# Mutating a minibinder against a phage tail assembly chaperone

The target is a phage tail assembly chaperone from Ligilactobacillus acidipiscis, or possibly one domain of it.

Target sequence: MKIKVEQFKKTPFEVKASNKNVTAAYELQLNFAKVSQKMEQEDIDPMDIMQLNLDTTNHVIQFVCDILKLNDKQKDILEDMETQETTELATRISMRLMGMSEAEIASANEDKNGEEESPKK

Starting binder: SEELRSLRARANYIVFRDLPSAFFNGVFTEEGRRRYRRIVRRARRMLRAIREARSAEELRRLLRQ

Computed backbone of the complex, before any changes:
Amino acid sequence: MKIKVEQFKKTPFEVKASNKNVTAAYELQLNFAKVSQKMEQEDIDPMDIMQLNLDTTNHVIQFVCDILKLNDKQKDILEDMETQETTELATRISMRLMGMSEAEIASANEDKNGEEESPKK
Amino acid sequence: SEELRSLRARANYIVFRDLPSAFFNGVFTEEGRRRYRRIVRRARRMLRAIREARSAEELRRLLRQ
């Protein structure tokens, strides 16, 4: 499949929906589910929150690096991106690996963000 | 149906887009953690309803909330 990430290059990345890549996508999703379970603790230690943040950020970065096979320049670009940007990218890549099309992803984003009038949360 | 499958995929994407964003944007404050927990509970209810929905109308209703 082809995944376009203009921050890294103008041409699309060629990504195989291999068992390895699909497994990595599921592992990323499961990590966020595990994080949500830990964060349900009312008395969670602030140091544990910091560690969860660090581990999750590193997992997201490593996932993108591994799937797109980034070179050193592209890894530097990724590490300079804001966390929201890297998280949105990782989510898009993981959902593409799980079988969503770019058209489906774009449609879902337009329903929520394309209106820009009010966040509904 | 194909509409039902497409709506499930869309709802699933929105949940997995919003859940990480909520985590990174505020969990270092007590208010931020309460907000995150509400988002998590809502996401879990939505994922359950998406799996159990039997019509596209049910999913369209859920997605508009």

Every structure here is generated by computer, and every effect on binding is predicted from those structures rather than measured.

1. In silico, F23N should lower affinity, so the starting design remains our incumbent, the best so far. The binder's Phe23, in helix 1, rests against target Val35, Met39, Leu52, Asn53 and Thr56. With asparagine, no reliable binding arrangement emerges, probably because a small amide cannot cover this largely hydrophobic patch.

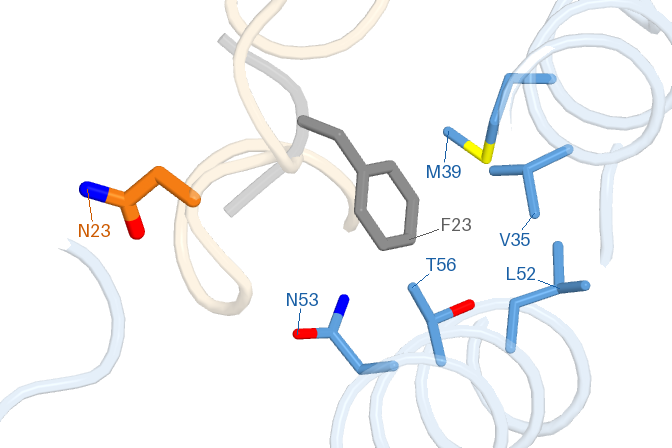
F23N overlaid on the earlier pose, with the old side chain gray, the new one orange, and target Val35, Met39, Leu52, Asn53 and Thr56 blue. In every panel, a dashed line is a polar contact in that particular model; the text goes by what most predictions agree on, which may be fewer bonds.

2. If we make F24T, binding is likely to be poorer. The binder's Phe24 lies against target Phe32, Asn53, Thr56, Thr57 and Thr83. The mutant's placement is uncertain, but threonine is plausibly too short and polar for that surface.

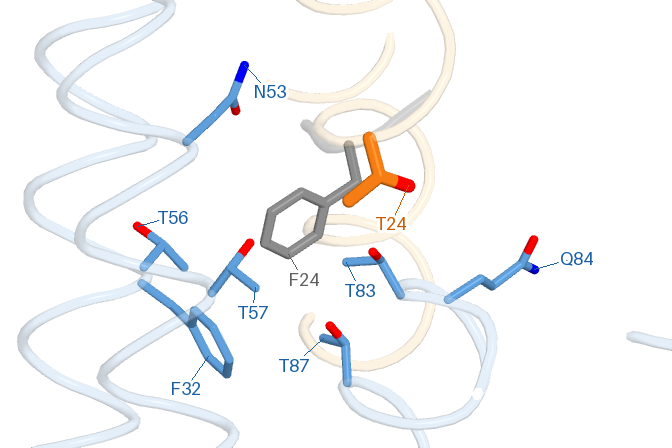
F24T among target Phe32, Asn53, Thr56, Thr57 and Thr83.

3. A quick computational look at R10D/F28W: it seems to hurt binding badly. The binder's Arg10 hydrogen-bonds to target Ser107 and forms a salt bridge with Asp111, while its loop residue Phe28 covers target Ile49, Met50 and Asn53. Aspartate could turn that charge attraction into repulsion, but with paired mutations and no dependable complex, we cannot assign blame.

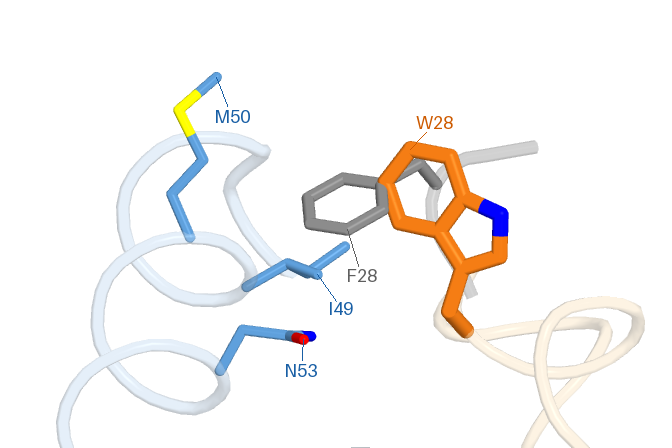
F28W overlaid on the earlier pose, beside target Ile49, Met50 and Asn53.

4. In terms of predicted binding, I14Q/R37M is a step backward from the incumbent. The binder's Ile14 only grazes target Ala108, while its Arg37, in helix 2, hydrogen-bonds to the target backbone at Met39 and Gln41. A methionine side chain cannot donate those bonds, though the mutant's pose is unresolved and either change could be responsible.

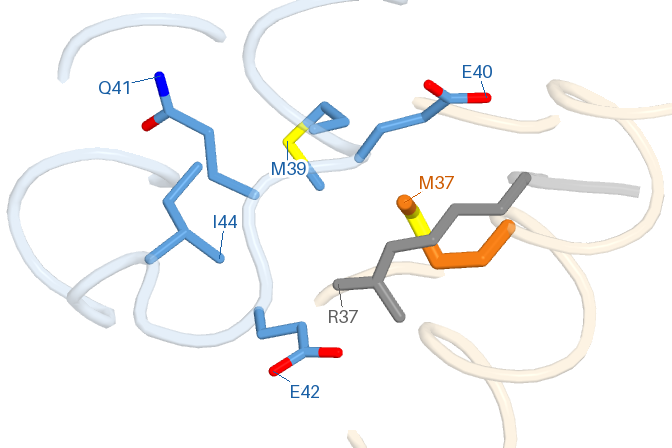
R37M near target Met39, Glu40 and Gln41.

5. With R10Q installed, we expect a superior binder, and it becomes the incumbent. Gln10 gives up arginine's links to target Ser107 and Asp111 and lies against Met100, Glu104 and Ala108. Elsewhere, binder Arg17 leaves target Lys112, and binder Arg37 loses its bonds to the target backbone. Perhaps the shorter, neutral side chain fits well enough to outweigh those losses.

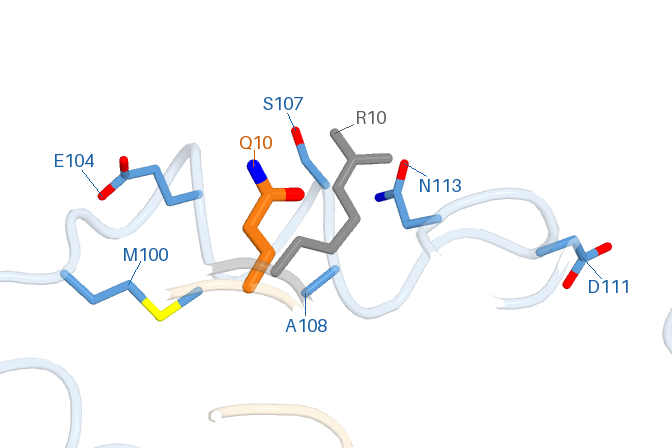
R10Q with target Met100, Glu104, Ser107, Ala108 and Asp111.

6. Carrying R42K, the binder forms a predicted interaction that roughly matches the incumbent's, so we keep arginine. Arg42, in binder helix 2, only brushes target Glu115, and lysine finds no lasting partner. The binder's Arg17 and Arg37 recover the contacts they just lost, which suggests those matter little.

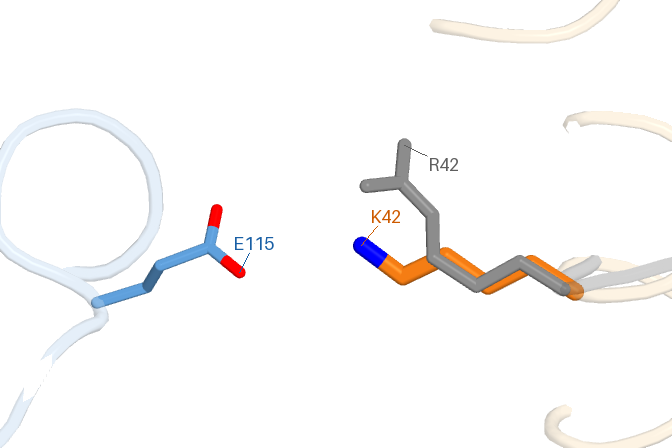
R42K near target Glu115.

7. In silico, Y13V/F28G should lower affinity sharply. The binder's Tyr13, in helix 1, nestles among target Thr91, Met95, Met100, Ile105 and Ala108 and hydrogen-bonds to Asn109. Valine lacks both the reach and the hydroxyl, and glycine removes the ring from the binder's loop. No convincing complex forms; emptying the tyrosine's site is a plausible cause, though not an isolated one.

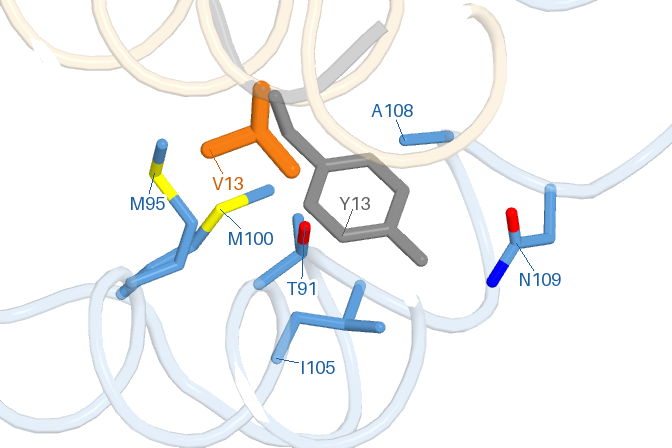
Y13V overlaid on the earlier pose, among target Thr91, Met95, Met100, Ile105 and Asn109.

8. If we make I14L/R44A, binding is likely to be far poorer. The binder's Ile14 still just skims target Ala108, whereas its Arg44, in helix 2, forms a salt bridge with target Glu40. Losing that charge pair may explain why the mutant has no settled position, but leucine could contribute too.

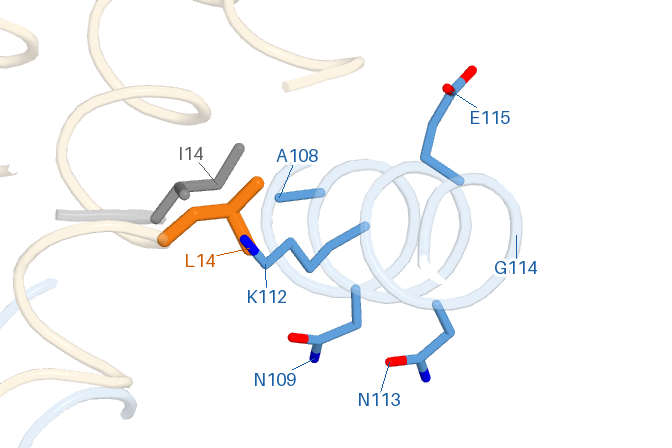
I14L near target Ala108, Asn109 and Lys112.

9. A quick prediction for F24Q: it seems to hurt binding severely. The binder loses the ring that meets target Phe32, Thr56, Thr57 and Thr83, and cannot be placed with confidence. Glutamine is longer than threonine and also loses, so polarity looks like the shared problem.

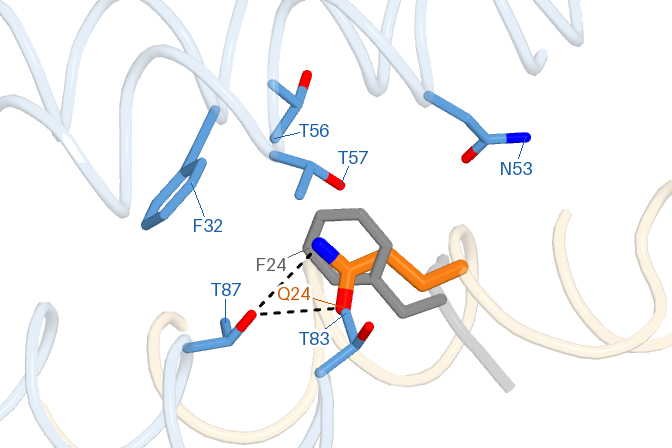
F24Q among target Phe32, Thr56, Thr57 and Thr83.

10. For computed binding, S6A/R17F is a long step backward. In the incumbent's helix 1, Ser6 hydrogen-bonds to target Glu104, and Arg17 to target Asn109. Neither replacement side chain can make such a bond, which may be why no clear pose appears, although we cannot separate their effects.

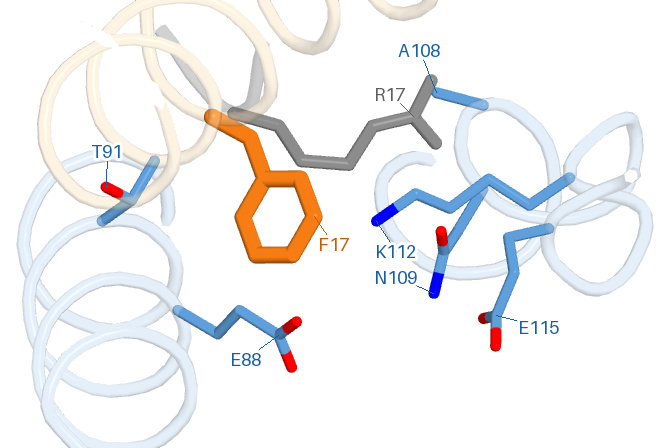
R17F near target Glu88, Thr91 and Asn109.

11. With R17D/R44D installed, we expect a far inferior binder. Both binder positions reverse charge, giving up the arginines that engage target Asn109 and Glu40. The resulting geometry is uncertain, but repulsion between binder Asp44 and target Glu40 could add to the loss.

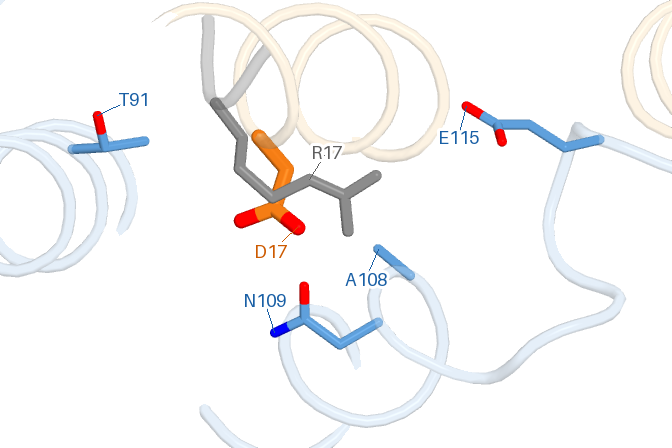
R17D overlaid on the earlier pose, near target Thr91, Asn109 and Glu115.

12. Carrying S21L/R35H, the binder is predicted to interact more strongly than the incumbent, and both mutations go forward. In binder helix 1, Ser21 hardly reaches target Gln84, whereas leucine lies across Gln84, Thr87 and Glu88. In helix 2, Arg35 has no stable partner, and histidine merely grazes target Pro119. Binder Phe16 loses contact with target Met95. The leucine's added packing is the likelier source of the gain, though it is not tested alone.

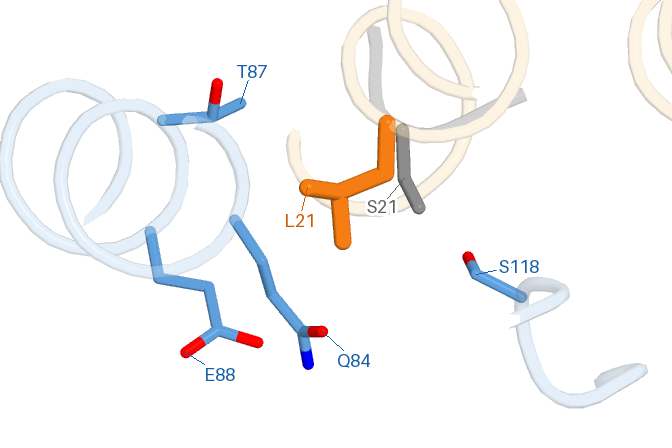
S21L beside target Gln84, Thr87 and Glu88.

13. In silico, Y36H should reduce affinity. Tyr36, in binder helix 2, leans on target Ser36 and Met39 and hydrogen-bonds to that serine's backbone. Histidine keeps the packing but loses the bond, presumably for lack of reach. The binder's Leu19 and Phe24 also part from target Phe32, and its Val40 from target Ser36, so the tyrosine may steady the wider interface.

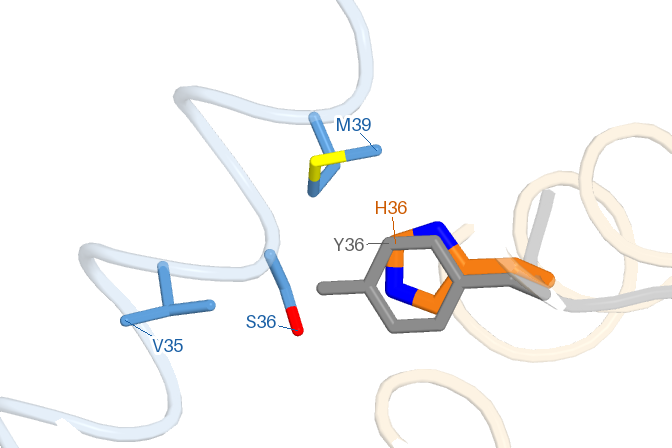
Y36H beside target Val35, Ser36 and Met39.

14. If we make N12S, binding is likely to be comparable, and the incumbent stays. The binder's Asn12 lightly touches target Gln29 and Met95, and serine brushes only Met95. Binder Phe16 regains target Met95 while binder Phe24 loses target Asn53. Position 12 looks peripheral.

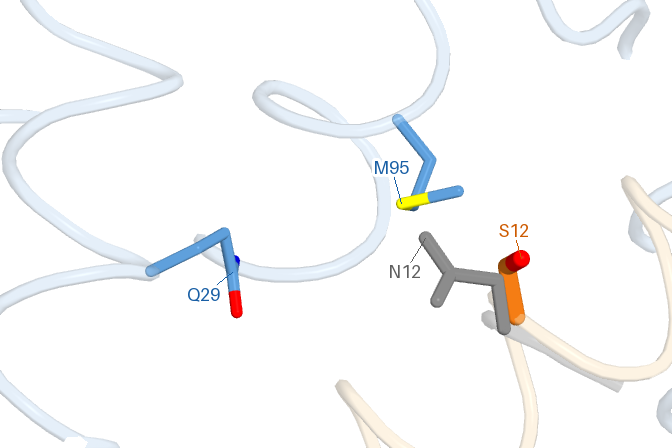
N12S near target Gln29 and Met95.

15. A quick computed check on Y36S/L63V: it seems to hurt binding. Serine keeps none of the binder tyrosine's hold on target Ser36 and Met39. In binder helix 3, Leu63 has no consistent contact, and valine scarcely reaches target Asp111. The binder shifts, its Phe23 trading target Leu52 and Asn53 for Phe32. Given Y36H, the missing tyrosine is our main suspect.

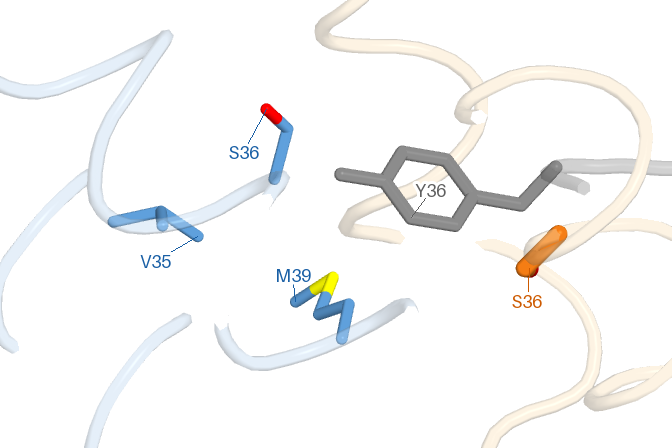
Y36S near target Val35, Ser36 and Met39.

16. In terms of predicted binding, R38K is neither a clear gain nor a loss, and we leave it behind. Arg38, in binder helix 2, has only a glancing contact with target Glu116. Lysine drops it but keeps the charge, so little appears to be at stake.

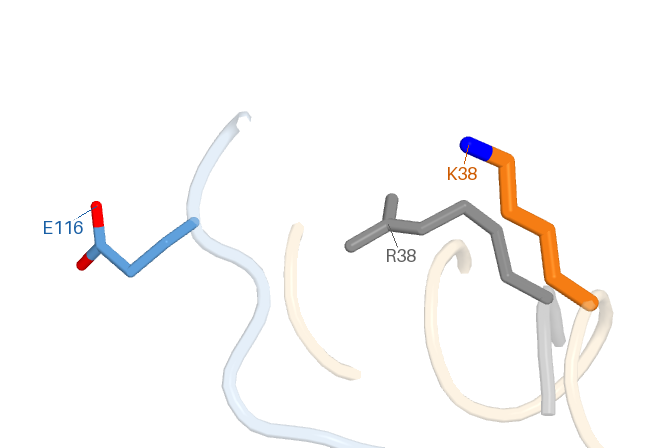
R38K near target Glu116.

17. With F24L installed, the design should prove a superior binder, and it takes over as incumbent. The binder's Leu24 retains target Asn53, Thr56 and Thr83 but lets go of Phe32 and Thr57. Set beside threonine and glutamine, this suggests the site needs a hydrophobic side chain, though not necessarily a ring. The contacts do not explain why leucine beats phenylalanine.

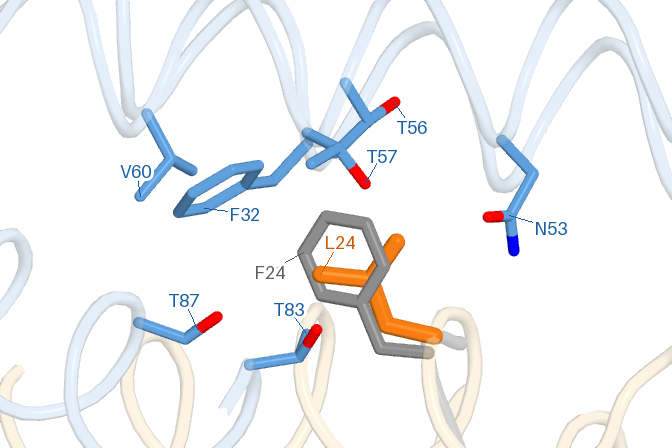
F24L among target Phe32, Asn53, Thr56, Val60 and Thr83.

18. Carrying Y13S/F16L, the binder forms a much weaker predicted interaction, with no trustworthy pose. Serine is probably too small for binder Tyr13's site around target Met95, Met100 and Ile105. Leucine replaces binder Phe16, which meets target Gln29 and Phe32 and has a backbone hydrogen bond with Thr91. Both trials that remove Tyr13 fare very badly, but each includes another mutation.

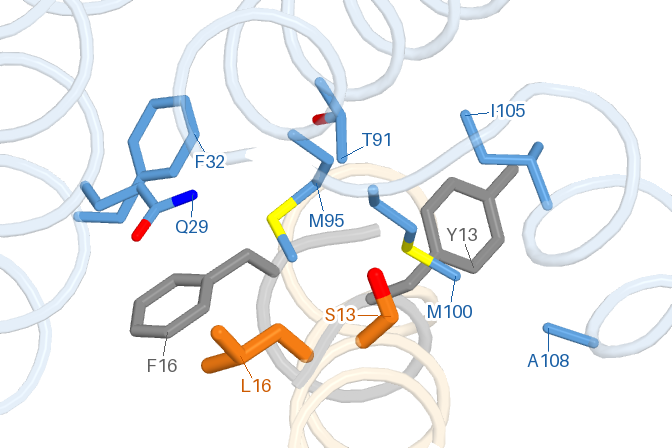
Y13S/F16L overlaid on the earlier pose, with target Gln29, Phe32, Thr91, Met95, Met100 and Ile105.

19. In silico, P20A/F28N should raise affinity, and we keep both. In binder helix 1, Pro20 contacts target Phe32 and Thr87, while alanine keeps only Phe32. In the loop, asparagine gives up Phe28's packing against target Ile49, Met50 and Asn53, just skimming the last. Binder Phe16 loses its backbone hydrogen bond but settles against target Leu28, Thr91 and Ser94, while binder Leu19 leaves target Phe32 and binder Leu24 leaves target Asn53. Removing proline may relax the helix and allow this repacking, though neither mutation is tested alone.

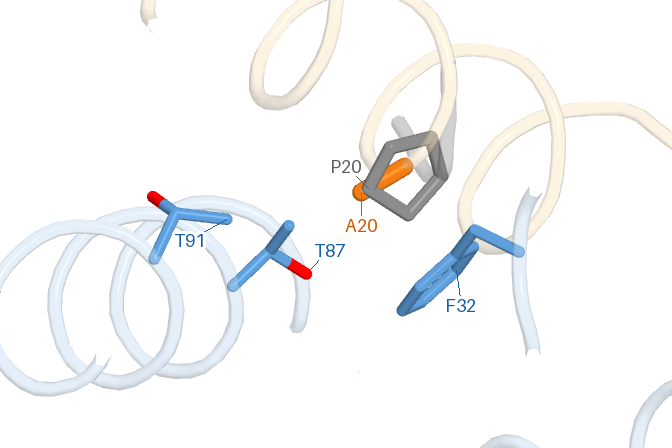
P20A beside target Phe32, Thr87 and Thr91.

The best design overall carries R10Q/P20A/S21L/F24L/F28N/R35H. It is predicted to bind far better than the starting design, with a confidently modelled interface.

Final binder: SEELRSLRAQANYIVFRDLALAFLNGVNTEEGRRHYRRIVRRARRMLRAIREARSAEELRRLLRQ

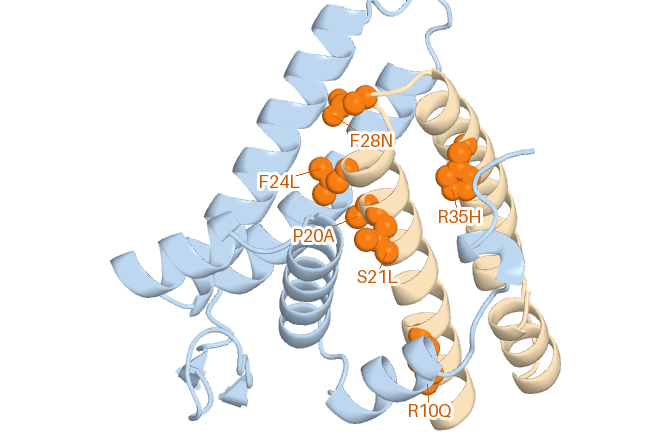
The final complex, with the target pale blue, the binder pale orange and the side chains changed from the start as orange spheres.

So what does this target want? Along binder helix 1, the predictions favor aromatic side chains at positions 13, 16 and 23: Tyr13 among target Met95, Met100 and Ile105, Phe16 against target Leu28 and Phe32, and Phe23 against target Val35, Met39 and Leu52. Of these, only Phe23 is tested alone. They also favor neutral glutamine at binder position 10 and leucine at 24, and, on evidence from paired mutations, alanine at 20 and leucine at 21. Loop position 28 can do without a ring.

For polar contacts, the predictions favor binder Tyr36 reaching the target backbone and, less certainly, binder Arg44 pairing with target Glu40, binder Arg17 bonding to target Asn109, and binder Ser6 to target Glu104. They argue against polar replacements at binder positions 23 and 24 and smaller side chains at 13 and 36. Designs with aspartate at 10, or at 17 and 44, also fare badly, while conservative changes at 12, 38 and 42 make little predicted difference.